A binder for this site on carboxypeptidase inhibitor, from Obtectomera, has to cover scattered hydrophobic side chains and satisfy exposed backbone groups while accommodating the acidic and basic residues around them.

Target sequence: MKFLLFCAMCILVYGNSEDDFCEIDSIEQEDPCRREGGLCTVAEDCPSDIRARTGLCPKQQKDGIECCYGVSVKETRCRKHGGECFSKGYCSQSLIYEEASDCPEGNDCCILV

Starting minibinder, 94 residues: SSEEFERVLERFRRAIRDAGFEPDEVVRIESRYRAAVLSVRVPKRDVRRLLEALERASREAYEEFPDDPNLRIRIKARPRRGTIRVAVKDLGPQ

Computed backbone of the complex, before any changes:
């Protein structure tokens, strides 16, 4: 029952939003991975050359979750990449995340942290 | 504290330099909270090695300040852009 309400709220927030963002947002961030500087992520969605060692998300490892030194390849939201949307020309070219899907027209996603 | 934040940043700078690279501080925030981002240009073949050095530095930072609930460290690699970044935040009570 609670799981169904959670999924319904995710759908309502995004309207026609993708199930991928809901799935990403449901992943618990676990301390072993956090202490290594990573993010618990669906292992198949973390590029293989930036995966951390296995077992750093032990509560979710059986569900295919592992620690990643990046974000899911399915994540395109600016703030999830550590950025903010600013007017074009405001952000240094070296800080722009060009693949951001959620900044308004006329803005760039500027990676701050 | 400001001293803890700077010690953690210096730990990462040292780890990057010991691995043979030069860090560039690309973001600094010192207002209601402290944050900085170090960026490193790294060839794709060296990404794994630098990540291992940075994960050790992250563990050591948390071990040095185990009672600081506001310390946040994030390591993010973008091999296709040829960079690895380390974000250090001290969120502090607001």
């Amino acid at each position: 029952m609670k799981f169904l309400l959670f999924c319904a709220m995710c759908i309502l927030v995004y309207g026609n939003s993708e199930d991928d963002f809901c799935e990403i947002d449901s992943i618990e961030q676990e301390d072993p991975c956090r202490r290594e500087g990573g993010l618990c992520t669906v292992a198949e969605d973390c590029p293989s050359d930036i995966r951390a060692r296995t077992g750093l998300c032990p509560k979710q490892q059986k569900d295919g979750i592992e620690c990643c030194y990046g974000v899911s390849v399915k994540e395109t939201r600016c703030r999830k990449h550590g950025g903010e949307c600013f007017s074009k020309g405001y952000c240094s070219q070296s800080l722009i995340y060009e693949e951001a899907s959620d900044c308004p027209e006329g803005n760039d996603c500027c990676i701050l942290v | 504290s400001s001293e803890e934040f700077e010690r953690v940043l210096e730990r990462f700078r040292r780890a990057i330099r010991d691995a043979g690279f030069e860090p560039d501080e690309v973001v600094r925030i010192e207002s209601r909270y402290r944050a900085a981002v170090l960026s490193v240009r790294v060839p794709k073949r060296d990404v794994r090695r630098l990540l291992e050095a940075l994960e050790r530095a992250s563990r050591e930072a948390y071990e040095e300040f185990p009672d600081d609930p506001n310390l946040r460290i994030r390591i993010k690699a973008r091999p296709r852009r040829g960079t690895i970044r380390v974000a250090v935040k001290d969120l502090g009570p607001q």

In the starting design, the binder's helix 2 lay against target R35, E36, I50 and Y69, while its strand 3 made backbone hydrogen bonds with target G37 and Y69. Other strands reached target L95 and V113. All structures and binding outcomes here were predicted by computer, and none was measured experimentally. Each edit was made to the binder, starting from the current lead, the best design up to that point.

## Trial 1: Position 62

Y62→E, in helix 2, sharply decreased predicted affinity and was dropped. The tyrosine had rested against target R35. Glutamate might seem a natural partner for arginine, but the variant could not be placed reliably on the target. The ring probably supplied a packing surface that charge could not replace.

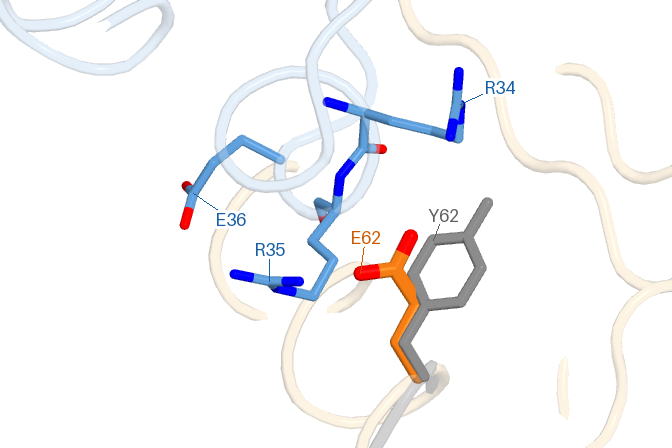
Y62→E near target R34, R35 and E36, with the variant laid onto the earlier pose, the old side chain gray, the new one orange and target residues blue. In every panel, a dashed line is a polar contact in that particular model; only those that persist from model to model count as bonds in the text.

## Trial 2: Position 75

With I75→R in strand 3, predicted binding was much weaker, so isoleucine stayed. It had nestled against target G37 and Y69, sharing a backbone hydrogen bond with the glycine. The variant had no dependable pose, which suggests that a long, charged side chain fitted poorly where the backbones met.

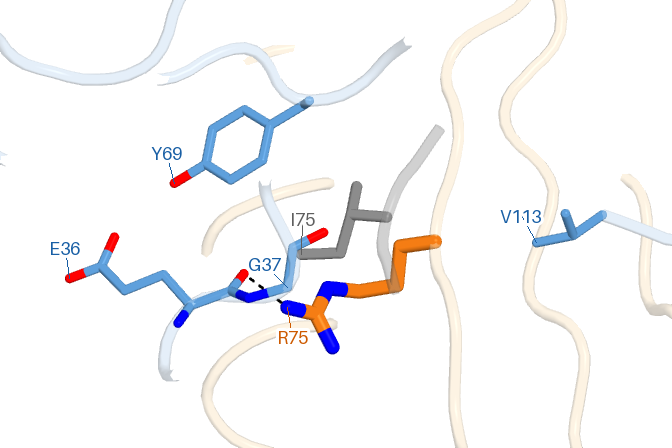
I75→R beside target E36, G37, Y69 and V113.

## Trial 3: Position 29

The loop edit I29→P increased predicted affinity and gave a new current lead. Neither residue touched the target consistently. Elsewhere, binder V27 lost contact with target L112, binder R74 lost its hydrogen bond to target G70, and binder R72 approached the like-charged target R34. These changes do not explain the gain, though proline may have usefully stiffened the loop.

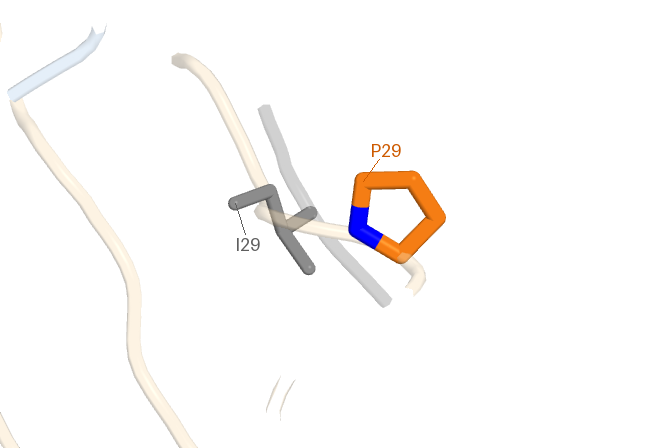
I29→P, with no target residue close enough to be drawn.

## Trial 4: Position 77

A77→S, in strand 3, was expected to reduce affinity and was not kept. Serine preserved both the packing against target I50 and the backbone hydrogen bond with target Y69, and hydrogen bonds even appeared elsewhere. A plausible cost was stripping water from a hydroxyl to set it beside a hydrophobic isoleucine.

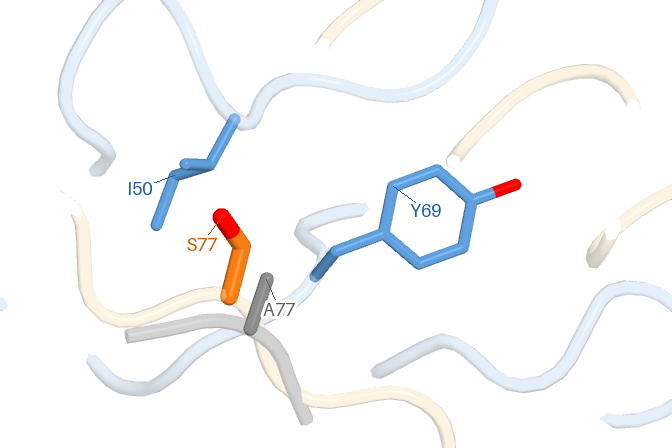
A77→S with target I50 and Y69.

## Trial 5: Position 62

Predicted affinity fell steeply with Y62→L, and the current lead stood. Tyrosine had by now been touching target R34 as well as R35. Leucine reached only the latter, and binder R59 lost its backbone hydrogen bond to that residue. Taken with the glutamate result, this suggests a need for tyrosine's broad aromatic side chain, a type that associates well with arginine.

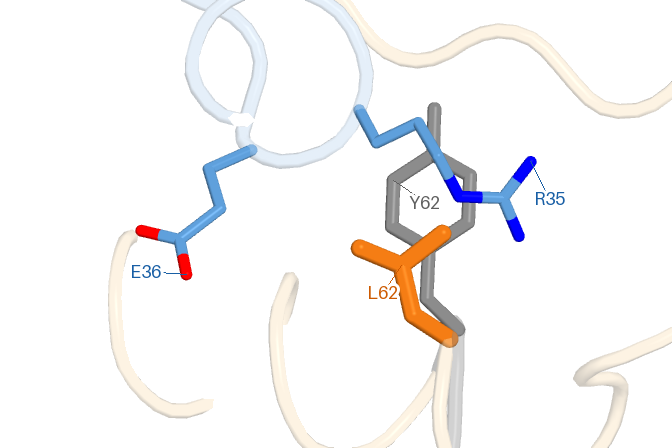
Y62→L near target R35 and E36, with the old binder laid onto the new pose.

## Trial 6: Position 76

K76→H, in strand 3, made predicted binding stronger and joined P29 in the current lead. Lysine had only grazed the surface, whereas histidine settled against target G70, V71 and H81. Binder V26 and R85 also gained contact with target L95, and the arginine bonded to the backbone of target S94. A largely neutral side chain may have been easier to pack here than a charged one.

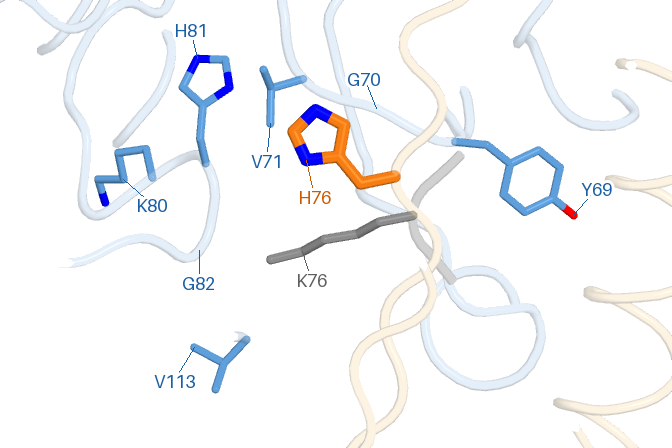
K76→H among target Y69, G70, V71, K80, H81, G82 and V113.

## Trial 7: Position 76

H76→S decreased predicted affinity, so histidine was retained. Serine gave up the packing against target G70, V71 and H81 and merely brushed target Y69 and V113. Binder R81 also lost its salt bridge to target E98. Serine was probably too short to fill the space.

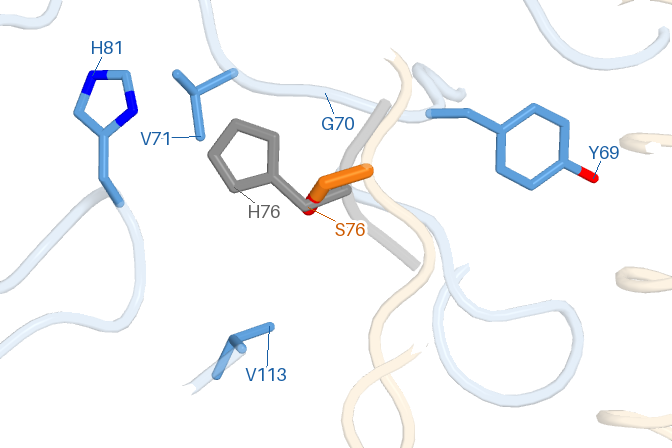
H76→S with target Y69, G70, V71, H81 and V113.

## Trial 8: Position 48

R48→P, in helix 2, left predicted affinity about the same and was not adopted. Arginine had hydrogen-bonded to the backbone of target D49 and R51, while proline made no lasting contact. Those bonds apparently added little net benefit, perhaps because water could satisfy the same groups.

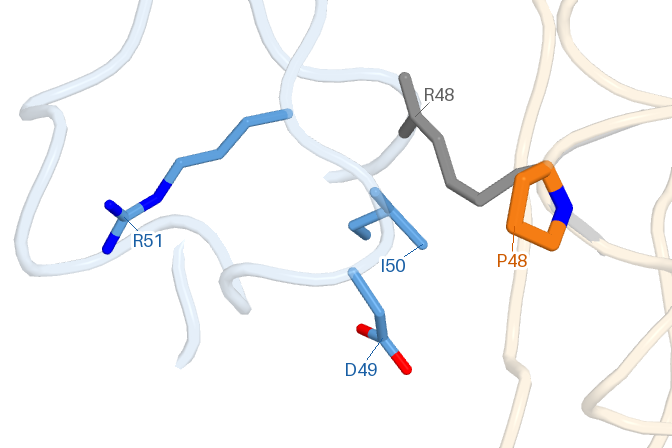
R48→P beside target D49, I50 and R51.

## Trial 9: Position 81

Predicted binding was essentially unchanged by the loop edit R81→K, and arginine stayed. Its salt bridges to target E98 and E99 disappeared, and lysine found no stable partner. Ion pairs on a loop often barely repay the cost of ordering and desolvating their side chains, which may have applied here.

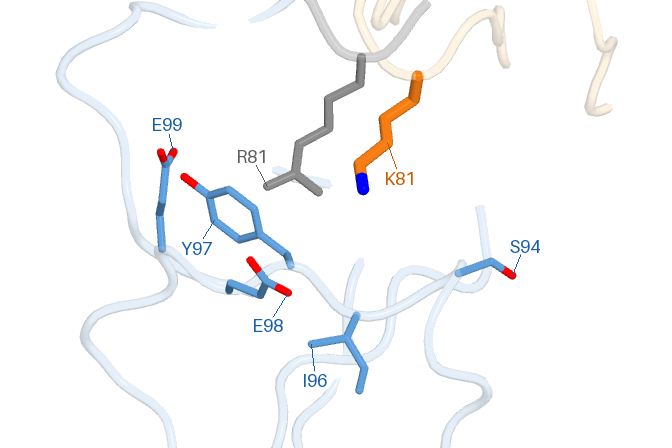
R81→K near target S94, I96, Y97, E98 and E99.

## Trial 10: Position 76

H76→F gave similar predicted affinity and did not displace the current lead. Phenylalanine kept the contact with target H81 and exchanged target G70 and V71 for V113. Histidine's ring nitrogens therefore seemed dispensable, provided something of comparable bulk occupied the site.

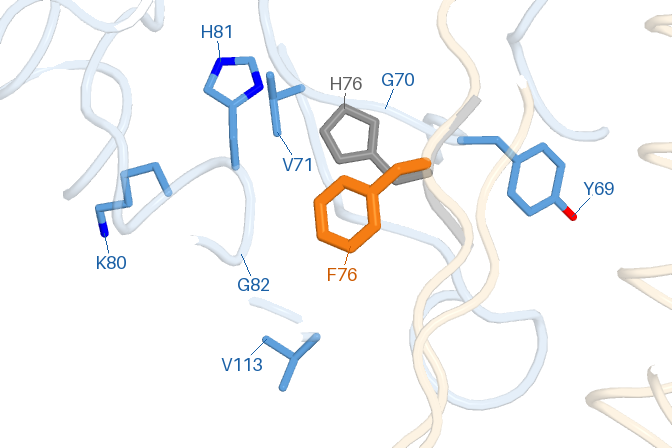
H76→F among target residues including G70, V71, H81 and V113.

## Trial 11: Position 51

L51→K, in helix 2, was expected to reduce affinity greatly and was discarded. Leucine had covered target I50 and Y69. Lysine still touched the tyrosine and bonded to the backbone of target R51, but it left the isoleucine, and binder R48 lost its hydrogen bonds to the target. Since R48→P had shed those bonds harmlessly, the likelier cause was putting a charge in place of hydrophobic packing.

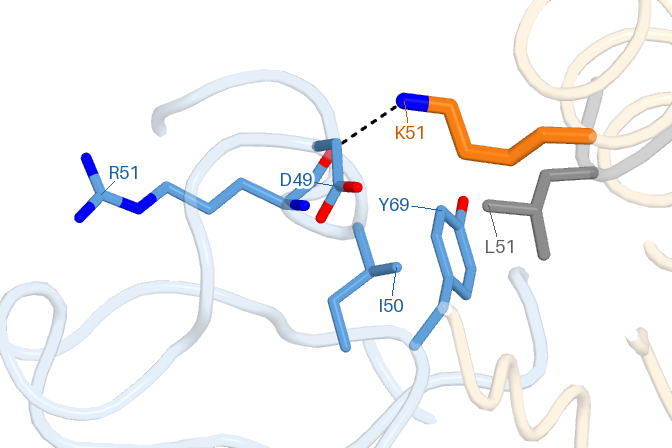
L51→K with target D49, I50, R51 and Y69.

## Trial 12: Position 76

With H76→M, predicted binding held steady, and histidine remained. Methionine lay against target V71 and H81, though no longer G70, so a ring was apparently unnecessary. Histidine, phenylalanine and methionine all offered mostly uncharged bulk against target H81, which may be what lysine and serine lacked.

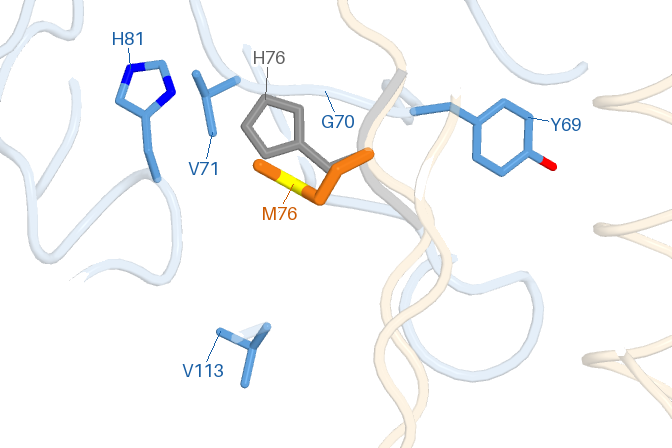
H76→M beside target Y69, G70, V71, H81 and V113.

## Trial 13: Position 33

Y33→F, in a loop, made no appreciable difference to predicted affinity and was set aside. Tyrosine had only skimmed target V113, and phenylalanine had no persistent contact. Packing also lapsed between binder R85 and target L95, and between binder A87 and target V113, suggesting a forgiving edge of the interface.

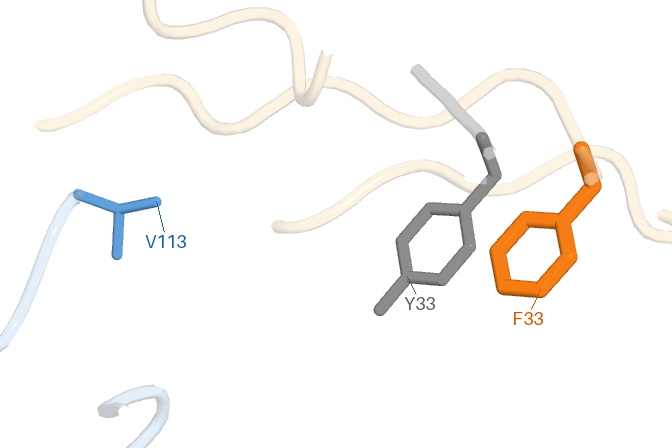
Y33→F near target V113.

## Trial 14: Position 78

Predicted binding became far weaker with R78→G in strand 3, and the edit was rejected. Arginine had leaned against target Y97, a contact that glycine lost. Binder S58 also lost its hydrogen bond to target G37, and binder P79 came away from target I50. Besides removing a side chain, glycine may have loosened a strand that positioned several interface residues.

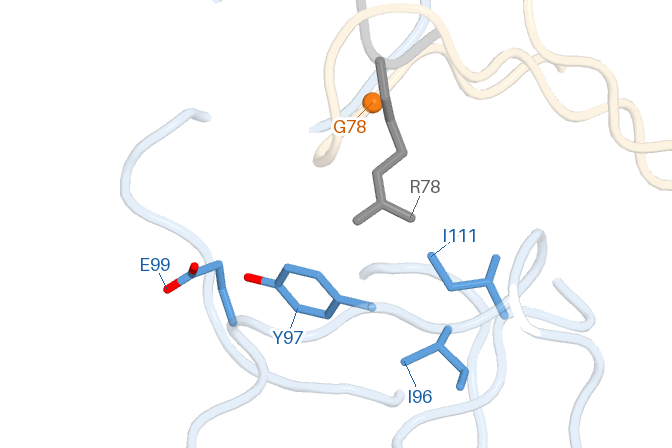
R78→G with target I96, Y97, E99 and I111.

## Trial 15: Position 55

E55→P, in helix 2, was expected to enhance affinity and was carried forward with P29 and H76. Glutamate had touched and hydrogen-bonded to target Y69, but it sat close to the negatively charged target E36. Proline gave up the hydrogen bond and fitted against both residues. Relief of repulsion plausibly outweighed the lost bond and proline's usual cost in a helix.

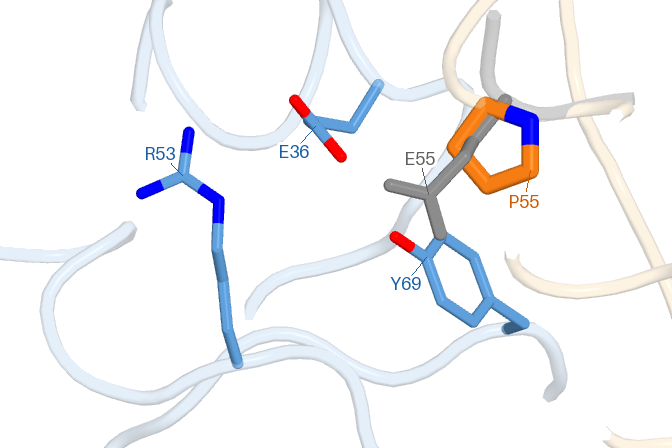
E55→P among target E36, R53 and Y69.

## Trial 16: Position 81

R81→K, now made on the current lead containing P55, again left predicted affinity level and was not kept. This time lysine preserved the salt bridge to target E98, while binder H76 lost contact with target V71. Similar outcomes with and without the bridge suggest that it contributed little.

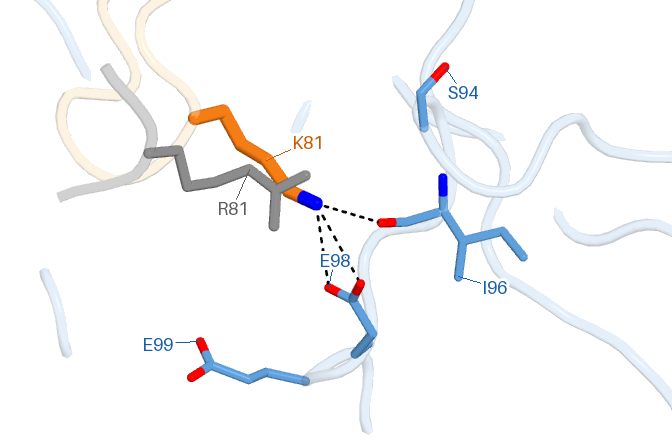
R81→K beside target S94, I96, E98 and E99.

## Trial 17: Position 85

The charge reversal R85→E, in strand 4, scarcely altered predicted binding, and the current lead stood. Arginine had bonded to the backbone of target S94 and rested on target I111. Glutamate held no regular contact, and the bridge from binder R81 to target E98 also went. None of these interactions appeared essential.

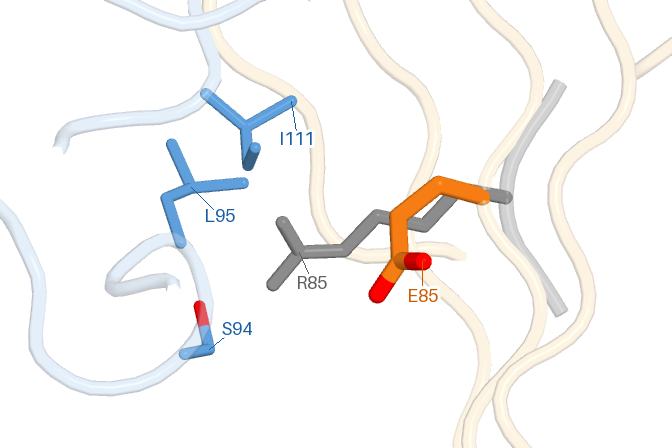
R85→E near target S94, L95 and I111.

## Trial 18: Position 85

Predicted affinity was about the same after R85→Q, which was not adopted. Glutamine replaced the contacts to target S94 and I111 with a hydrogen bond to the backbone of target L112. Binder R78 picked up target I111, and binder R81 traded target E98 for the backbone of target I96. This region seemed to allow several equivalent arrangements.

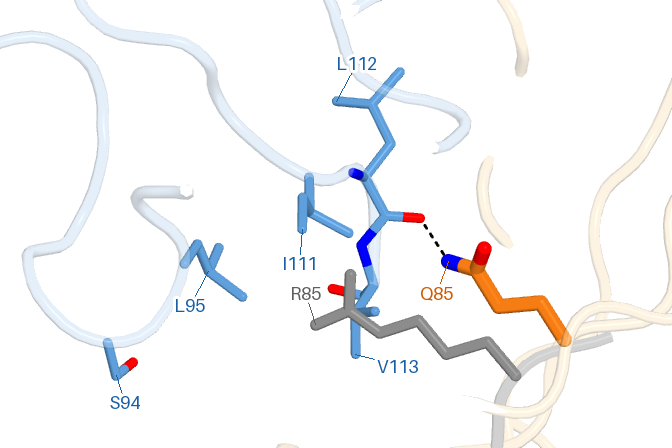
R85→Q with target S94, L95, I111, L112 and V113.

## Trial 19: Position 26

V26→Y, in strand 1, had no clear effect on predicted binding, so valine stayed. Tyrosine did not maintain valine's contact with target L95, and binder R28 parted from target L112. These hydrophobic contacts were probably minor contributors.

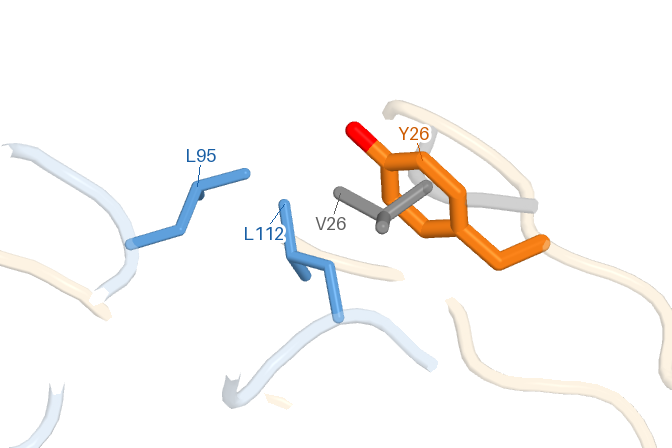
V26→Y beside target L95 and L112.

## The resulting design

The best design overall came from trial 15 and carried I29→P/E55→P/K76→H. Its predicted binding was far stronger than that of the starting design, and its interface was modelled with confidence.

Final sequence: SSEEFERVLERFRRAIRDAGFEPDEVVRPESRYRAAVLSVRVPKRDVRRLLEALPRASREAYEEFPDDPNLRIRIHARPRRGTIRVAVKDLGPQ

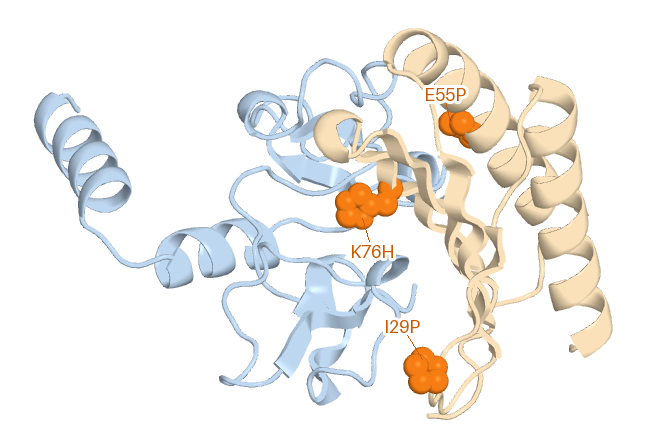
The whole final complex, with the target pale blue, the binder pale orange and the side chains that differ from the start as orange spheres.

## What this target wants from a binder

The predictions favored an interface carried by the binder's helix 2 and strand 3. On the helix, they favored hydrophobic L51 over target I50 and Y69, and aromatic Y62 against target R35. Beside target E36, neutral P55 was preferred to glutamate, although no other replacement was tried.

On the strand, they favored nonpolar I75 and small A77 where the backbone bonded to target G37 and Y69. Binder position 76 called for mostly uncharged bulk against target H81, with histidine, phenylalanine and methionine about equal, and binder R78 was much preferred to glycine. Proline at binder position 29 helped without steady target contact, possibly by shaping its loop.

Binder positions 26, 33, 48, 81 and 85 tolerated the edits tried, even when hydrogen bonds or salt bridges vanished. The predictions argued against positive charge at binder positions 51 and 75, loss of the ring at 62, serine at 76 or 77, and glycine at 78. Overall, they favored preserving close central packing over adding polar contacts at the rim.